# Fitting a minibinder to a lipocalin-like protein

How does a small protein cover a greasy helix while also satisfying the polar and charged groups around it? That is the problem posed by this site on a lipocalin-like domain-containing protein from Chitinophagaceae, approached here with a helical, 72-residue minibinder.

Target: MKNILLFGFFFCTLAGCKKIIESTQENLVVKAMTDGQWKVTRFKRDTADVTANFAPYLFQFRTDNTVEALNNNAVESKGSWAADAAARTIVSSFNNNAALTLQLLNGTWTITNNSWTFVEAIQTVNGEVRTLRLDK

Starting binder: NSSNFLNFFDNPDVMKILQSSEKLLIRFSKVILEMLEKDKDLDKLFSDFAGIKASDKKEFERKTEEYEKLLQ

This is the structural model for those sequences.
């Protein structure tokens, strides 16, 4: 007996449409993060504003999931990053040999607001609430 | 917040329209990706589409076609 191929050409499966949407979201996030260089314009540890510690730094995110911390336009440190557009998170990791200021960026950041030119995010580390703003 | 491009995809009216037609979803996604490649104003695109209600799928299609022509 011949096998009958069932082809469901009249439905958009929830999984199929979800894949297209998630792929689109991923491209948007990757483009936003990797296009240009970012400056920390706000960093608070609970109520303490430590933004000034980031003053010399720019950050270059790359599609190979690396991030470079540039100190006065020279690469000081290289870390890793990844985004999850569906979860609204960006994770970053600088190793324990990096400057302590850069290590404040480690962990999973929840995006609370963004555009093409800014990102606001929040993270809690051992009860300490950290708020971050990046601008291009 | 009108400038948050990720919130666009949380809009239930937009998602109802896009989930109702795979063809329209593919067309709209291609518009977004082409605008992204060409560094066009995606904030304006998302703003133009964010107010379209699920009952007005024809308007969504009309605007998608308008952007397709802009990118030619």
């Amino acid at each position: 007996m011949k096998n009958i191929l069932l082809f469901g050409f009249f439905f958009c499966t929830l999984a199929g449409c979800k894949k297209i949407i998630e792929s689109t979201q991923e491209n948007l996030v990757v483009k936003a993060m990797t296009d240009g260089q970012w400056k920390v314009t706000r960093f608070k540890r609970d109520t303490a504003d430590v933004t000034a510690n980031f003053a010399p730094y720019l950050f270059q995110f790359r599609t190979d999931n690396t991030v470079e911390a540039l100190n006065n336009n020279a690469v000081e440190s290289k870390g890793s990053w990844a985004a999850d557009a569906a979860a609204r998170t960006i994770v970053s990791s600088f190793n324990n040999n990096a400057a302590l200021t850069l290590q404040l960026l480690n962990g999973t950041w929840t995006i609370t607001n963004n555009s093409w030119t800014f990102v606001e995010a929040i993270q809690t580390v051992n009860g300490e609430v950290r708020t971050l703003r990046l601008d291009k | 917040n009108s400038s948050n491009f990720l919130n666009f995809f949380d809009n239930p009216d937009v998602m109802k329209i896009l989930q109702s037609s795979e063809k329209l979803l593919i067309r709209f996604s291609k518009v977004i990706l082409e605008m992204l490649e060409k560094d066009k104003d995606l904030d304006k695109l998302f703003s133009d589409f964010a107010g379209i209600k699920a009952s007005d799928k024809k308007e969504f299609e009309r605007k998608t076609e308008e952007y397709e022509k802009l990118l030619q």

All structures and outcomes here are computed, and none comes from an experiment. Each candidate mutates the template, meaning the best design so far, and is compared with it. Residues belong to the binder unless marked as the target's.

1. What happens on changing Asn4 to Arg, in a loop that grazes target Asn113 and Asn114? Prediction: computed binding goes down. Arg4 only brushes target Asn114, which Phe5 now also contacts. These small shifts do not explain the loss.

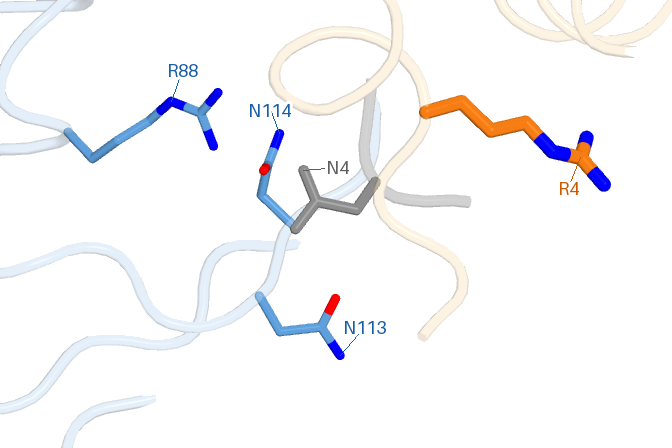
Asn4 to Arg near target Arg88, Asn113 and Asn114, with the old side chain gray, the new one orange and target residues blue. In every panel, a dashed line is a polar contact in that particular model; the text goes by what most predictions agree on, which may be fewer bonds.

2. In helix 3, Glu22 rests against target Cys12, and Ile32 against target Thr24 and Leu28. What about Glu22 to Asp with Ile32 to Leu? Prediction: the calculation strongly disfavors the pair. No reliable bound arrangement emerges. Both mutations preserve chemical character, so reach or shape may matter.

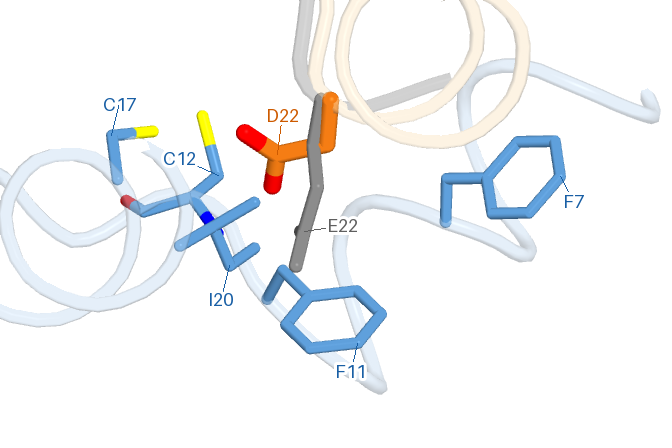
Glu22 to Asp near target Cys12, Cys17 and Ile20.

3. Asp10 in helix 1 forms a salt bridge with target Arg88, while Leu42 in helix 4 meets target Trp116. How do Asp10 to Val and Leu42 to Met fare? Prediction: they are expected to hurt. Met42 keeps its contact, but the bridge disappears, and Leu6 and Leu33 lose some packing. The missing charge is a plausible cause, though it is not tested alone.

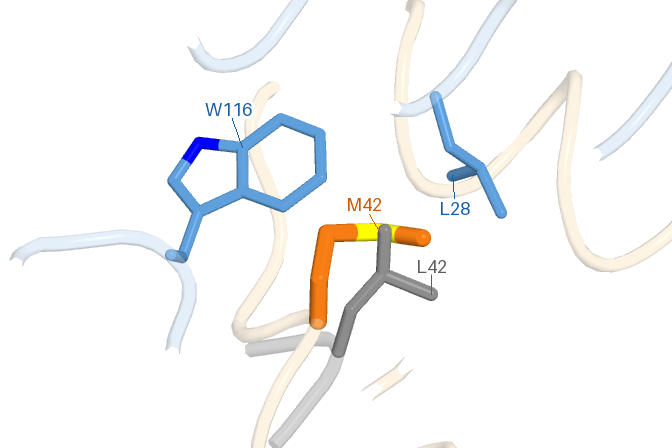
Leu42 to Met near target Leu28 and Trp116.

4. Leu25 in helix 3 lies against target Cys17, Ile20 and Ile21, and Phe46 in helix 4 against target Leu28. What follows from Leu25 to Ile plus Phe46 to Asn? Prediction: modelled binding is far weaker. The binder cannot be placed with confidence. Altered branching or an amide facing a greasy surface could be responsible.

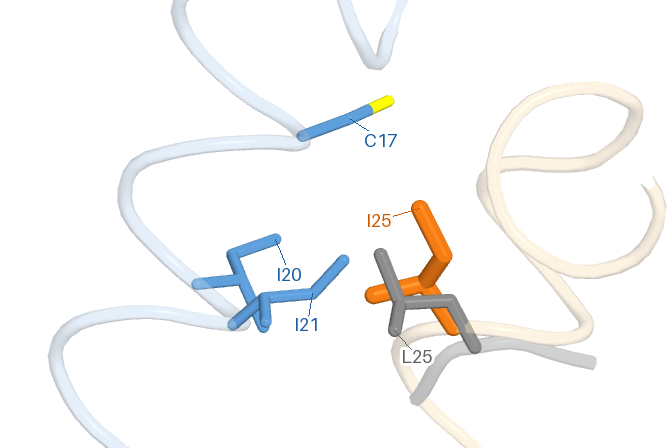
Leu25 to Ile near target Cys17, Ile20 and Ile21.

5. What does Phe46 to Leu do, replacing the ring that meets target Leu28? Prediction: the calculation disfavors it. Leu46 loses that contact and only skims target Trp116, suggesting that the ring supplies useful reach.

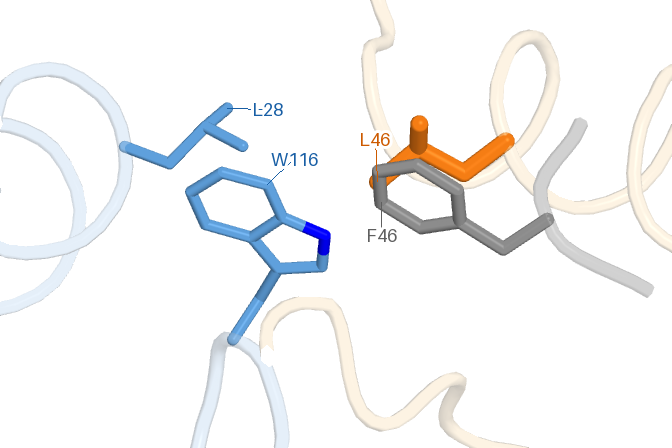
Phe46 to Leu beside target Leu28 and Trp116.

6. How does Leu42 to Gln fare at the contact with target Trp116? Prediction: computed binding drops. Gln42 still meets the tryptophan, while Leu36 loses contact with target Asn27. A polar amide probably suits the ring less well than leucine does.

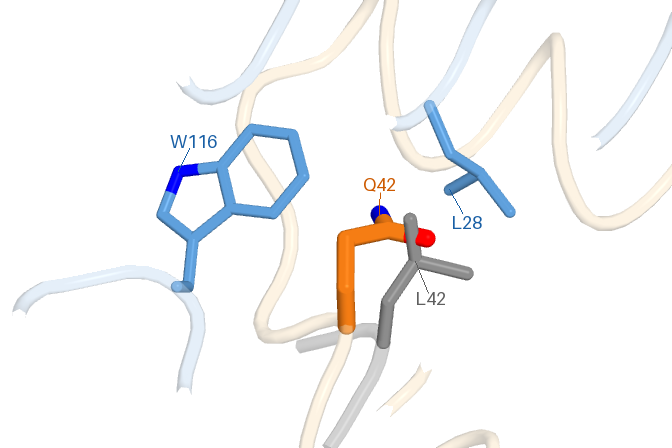
Leu42 to Gln beside target Leu28 and Trp116.

7. What about Leu42 to Ser, putting a small hydroxyl group beside target Trp116? Prediction: this is expected to hurt. Ser42 touches the tryptophan and hydrogen-bonds to it. Glu22 gains a contact, while Ile32 and Leu36 each lose one. The new bond apparently cannot replace leucine's nonpolar bulk.

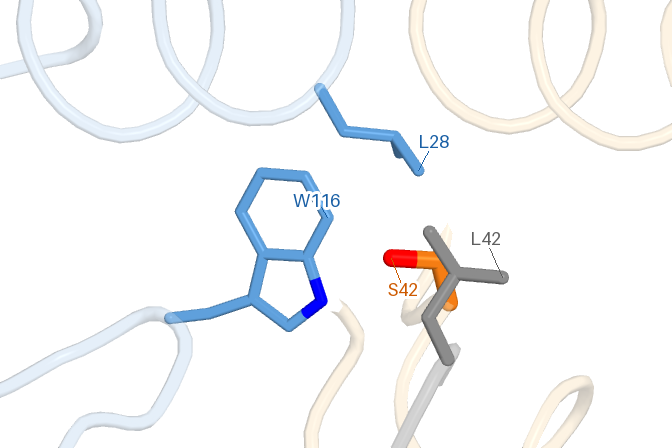
Leu42 to Ser with target Leu28 and Trp116.

8. And Leu42 to Ala, which offers target Trp116 a methyl group? Prediction: modelled binding is weaker. The contact survives, but Leu36 again parts from target Asn27. The series suggests that leucine's size and greasiness together help seat this region.

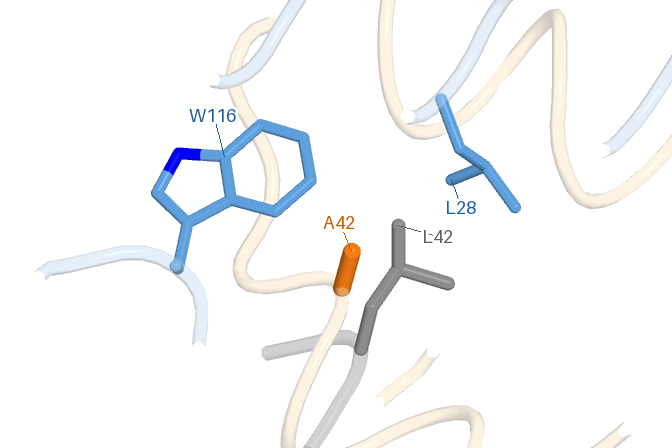
Leu42 to Ala with target Leu28 and Trp116.

9. Along helix 3, Leu25 touches target Cys17, Ile20 and Ile21, and Leu36 sits among target Asn27, Leu28, Lys31 and Trp116. What comes of Leu25 to Tyr with Leu36 to Ile? Prediction: computed binding falls sharply. With no dependable model of the complex, contacts cannot show which change of shape matters.

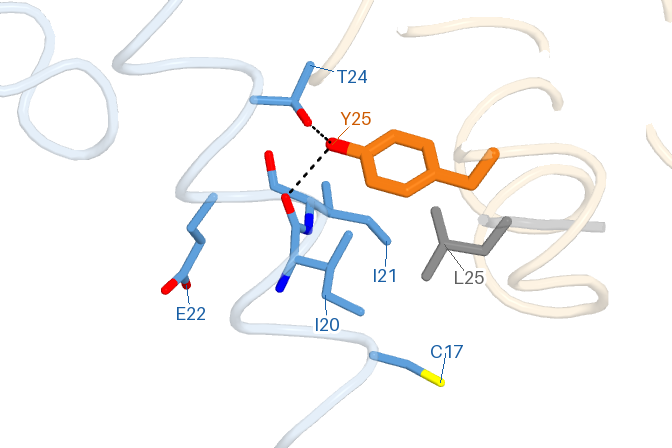
Leu25 to Tyr near target Cys17, Ile20, Ile21 and Thr24.

10. Ile26 in helix 3 grazes target Ile20, and Asp43 in helix 4 hydrogen-bonds to target Trp116. How do Ile26 to Leu and Asp43 to Lys compare? Prediction: computed binding is about unchanged, so the template stays. Leu26 settles against target Ile20, but the hydrogen bond goes, as does Leu36's contact with target Trp116. Gains and losses may cancel.

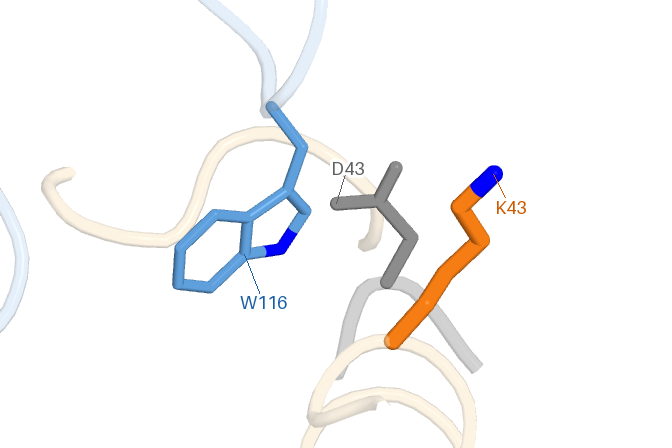
Asp43 to Lys beside target Trp116.

11. In helix 1, Leu6 contacts target Val29, Arg88 and Ile111, with a backbone hydrogen bond to that arginine, and Phe9 meets target Ile21 and Gln25. What if they swap, Leu6 to Phe and Phe9 to Leu? Prediction: the swap is expected to hurt badly. No convincing complex appears. Composition is unchanged, so where the bulk sits probably matters.

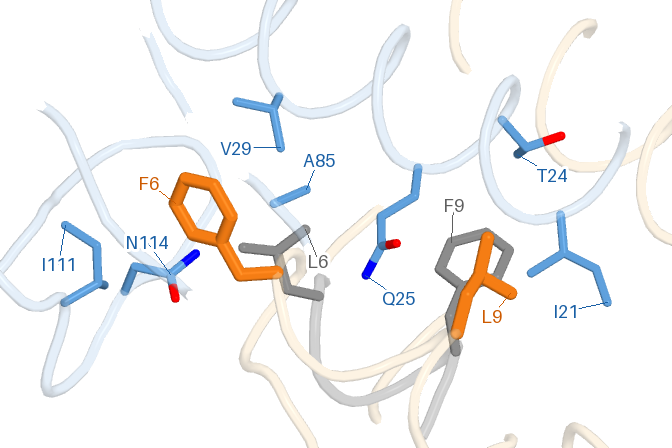
Leu6 to Phe and Phe9 to Leu near target Ile21, Gln25, Val29 and Ile111.

12. Loop residue Ser3 brushes target Asn114 and Ser115, while Leu33 in helix 3 leans on target Asn27. What do Ser3 to Gly and Leu33 to Asn bring? Prediction: modelled binding is stronger, and both mutations enter the template. Gly3 keeps the same light contacts and Asn33 hydrogen-bonds to target Asn27, although Asn7 loses its bond to target Arg88. Pairing two amides plausibly helps, but glycine's flexibility may also contribute.

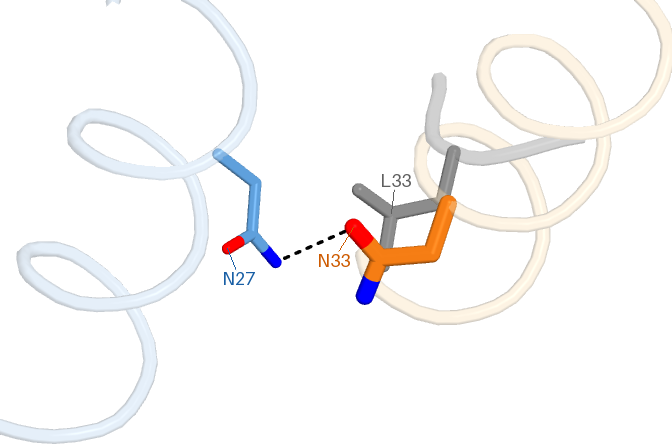
Leu33 to Asn beside target Asn27.

13. Ser21 occupies a loop without lasting target contact, and Leu36 touches target Asn27, Leu28, Lys31 and Trp116. How does Ser21 to Val with Leu36 to Phe fare? Prediction: the calculation heavily disfavors this candidate. Its placement on the target is uncertain. Crowding by the ring or an altered loop could be the cause.

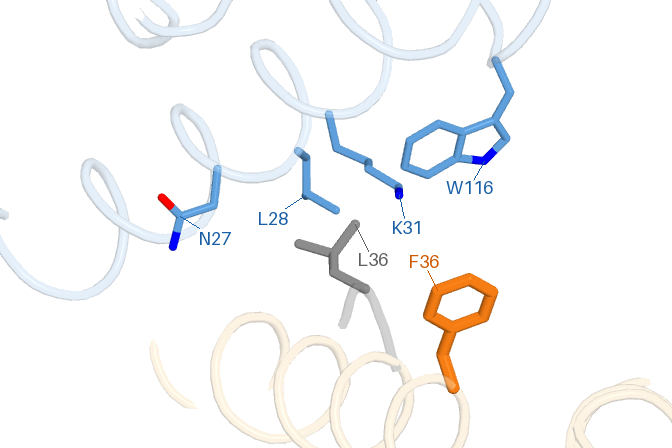
Leu36 to Phe, overlaid on the template's pose, near target Asn27, Leu28, Lys31 and Trp116.

14. What does Leu25 to Tyr do alone, where leucine meets target Cys17, Ile20 and Ile21? Prediction: computed binding goes down. Of those three, Tyr25 keeps only target Ile21. Helix 3 contacts rearrange, and Phe5 and Met15 each lose a contact, suggesting that the larger ring shifts the binder.

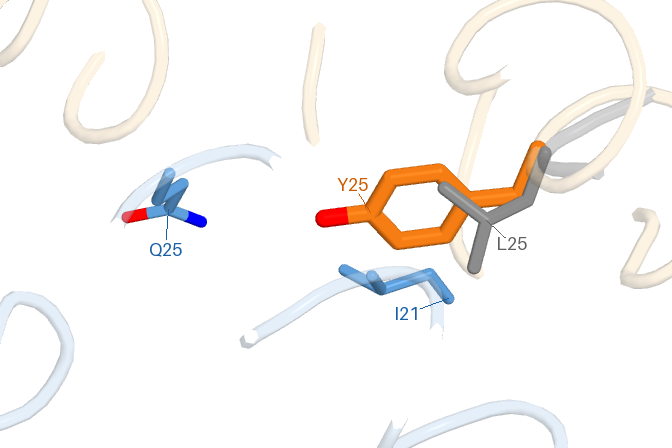
Leu25 to Tyr near target Ile21 and Gln25, with the template overlaid on the candidate's pose.

15. Leu36 contacts target Asn27, Leu28, Lys31 and Trp116, and Asp43 hydrogen-bonds to that tryptophan. What about Leu36 to Phe with Asp43 to Gln? Prediction: modelled binding is much weaker. Phe36 trades target Asn27 and Leu28 for target Asp35, and Gln43 touches the tryptophan without the bond. Either loss could contribute.

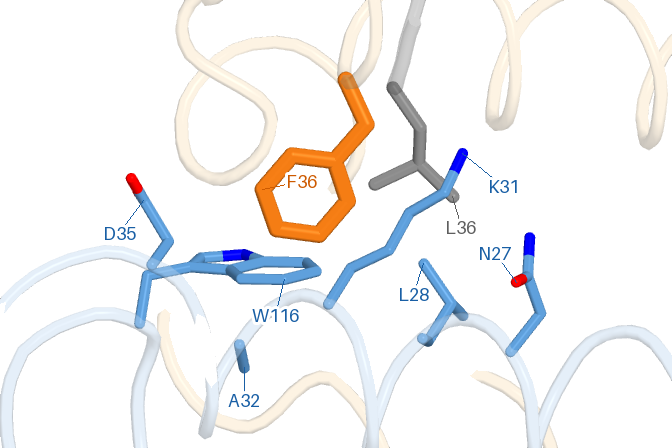
Leu36 to Phe among target Asn27, Leu28, Lys31, Asp35 and Trp116.

16. How does Leu25 to Ala fare against leucine's partners, target Cys17, Ile20 and Ile21? Prediction: computed binding goes up, and Ala25 joins the template. It only grazes target Cys17 and Ile20, but Leu18 in helix 2 now reaches target Ile21. A small residue may let its neighbors settle closer, which would also fit tyrosine's result.

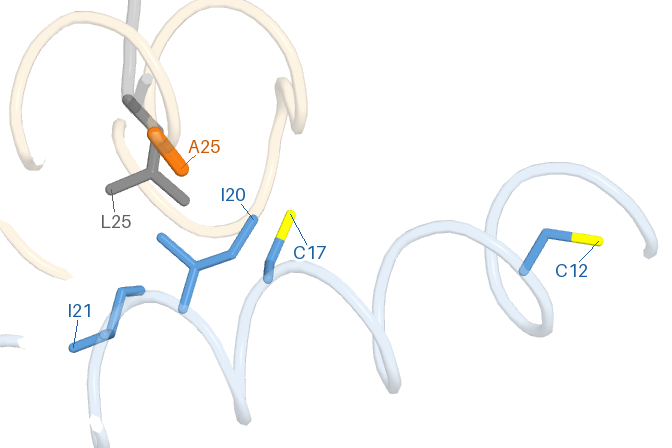
Leu25 to Ala near target Cys12, Cys17, Ile20 and Ile21.

17. Phe5 in helix 1 nestles among target Leu28, Val29, Ala32 and Trp116, while Gln19 in helix 2 skims target Cys17 and Ile21. What follows from Phe5 to Pro and Gln19 to Ser? Prediction: the pair is expected to hurt greatly. Pro5 gains target Ser115 but loses target Val29 and Ala32, and Ser19 stays peripheral. Leu6 and Leu36 also lose packing. Replacing a large ring with helix-disrupting proline is the likelier cause, though it is not isolated.

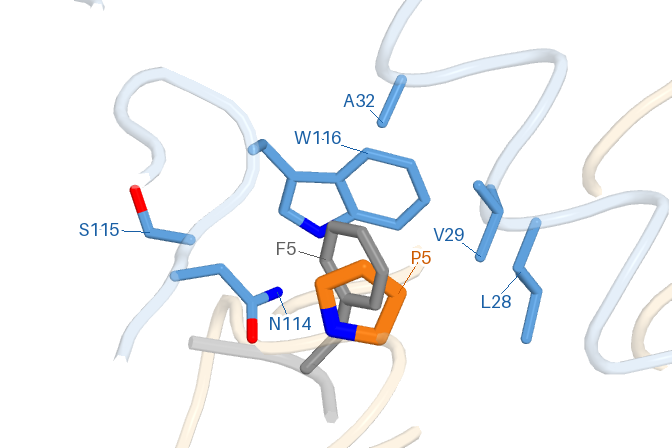
Phe5 to Pro near target Leu28, Val29, Ala32 and Trp116.

18. Leu6 now contacts target Val29, Arg88, Ile111 and Asn114. What is the effect of Leu6 to Ile? Prediction: computed binding falls steeply. Ile6 keeps the backbone hydrogen bond to target Arg88 but loses target Val29 and Ile111. Asp39 also loses its salt bridge to target Lys31 and sits near the like-charged target Asp35. Branching closer to the backbone seems to fit this pocket poorly.

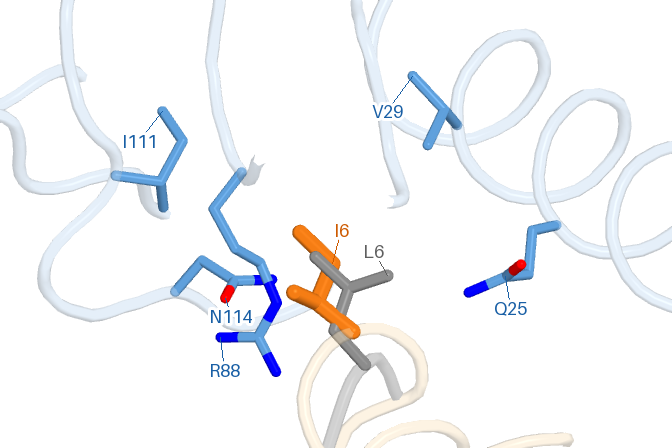
Leu6 to Ile near target Val29, Arg88, Ile111 and Asn114.

The best design is candidate 16, carrying Ser3 to Gly, Leu25 to Ala and Leu33 to Asn. Its predicted binding is far stronger than the starting binder's, and its interface is modelled with confidence.

Final binder: NSGNFLNFFDNPDVMKILQSSEKLAIRFSKVINEMLEKDKDLDKLFSDFAGIKASDKKEFERKTEEYEKLLQ

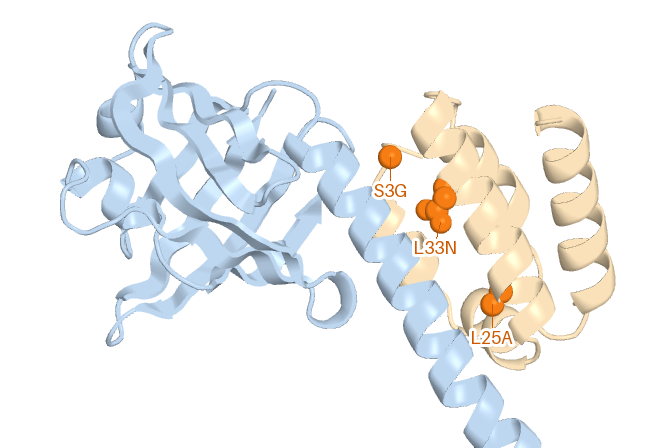
The final complex, with the target pale blue, the binder pale orange and side chains that differ from the start as orange spheres.

For this target, the predictions favor nonpolar side chains of particular shapes: Leu6 against target Val29 and Ile111, Leu42 against target Trp116, and Phe46 against target Leu28. Phe5, Phe9, Ile32 and Leu36 complete that surface, though their evidence comes from paired mutations. Around it, the favored design matches polar partners: Ser29 and Asn33 hydrogen-bond to target Thr24 and Asn27, and Asp10 and Asp39 pair with target Arg88 and Lys31.

At binder position 25, the calculations prefer a small alanine and disfavor a bulky tyrosine. They also argue against smaller or polar replacements for Leu42, against trimming Phe46, and against treating isoleucine as a stand-in for Leu6.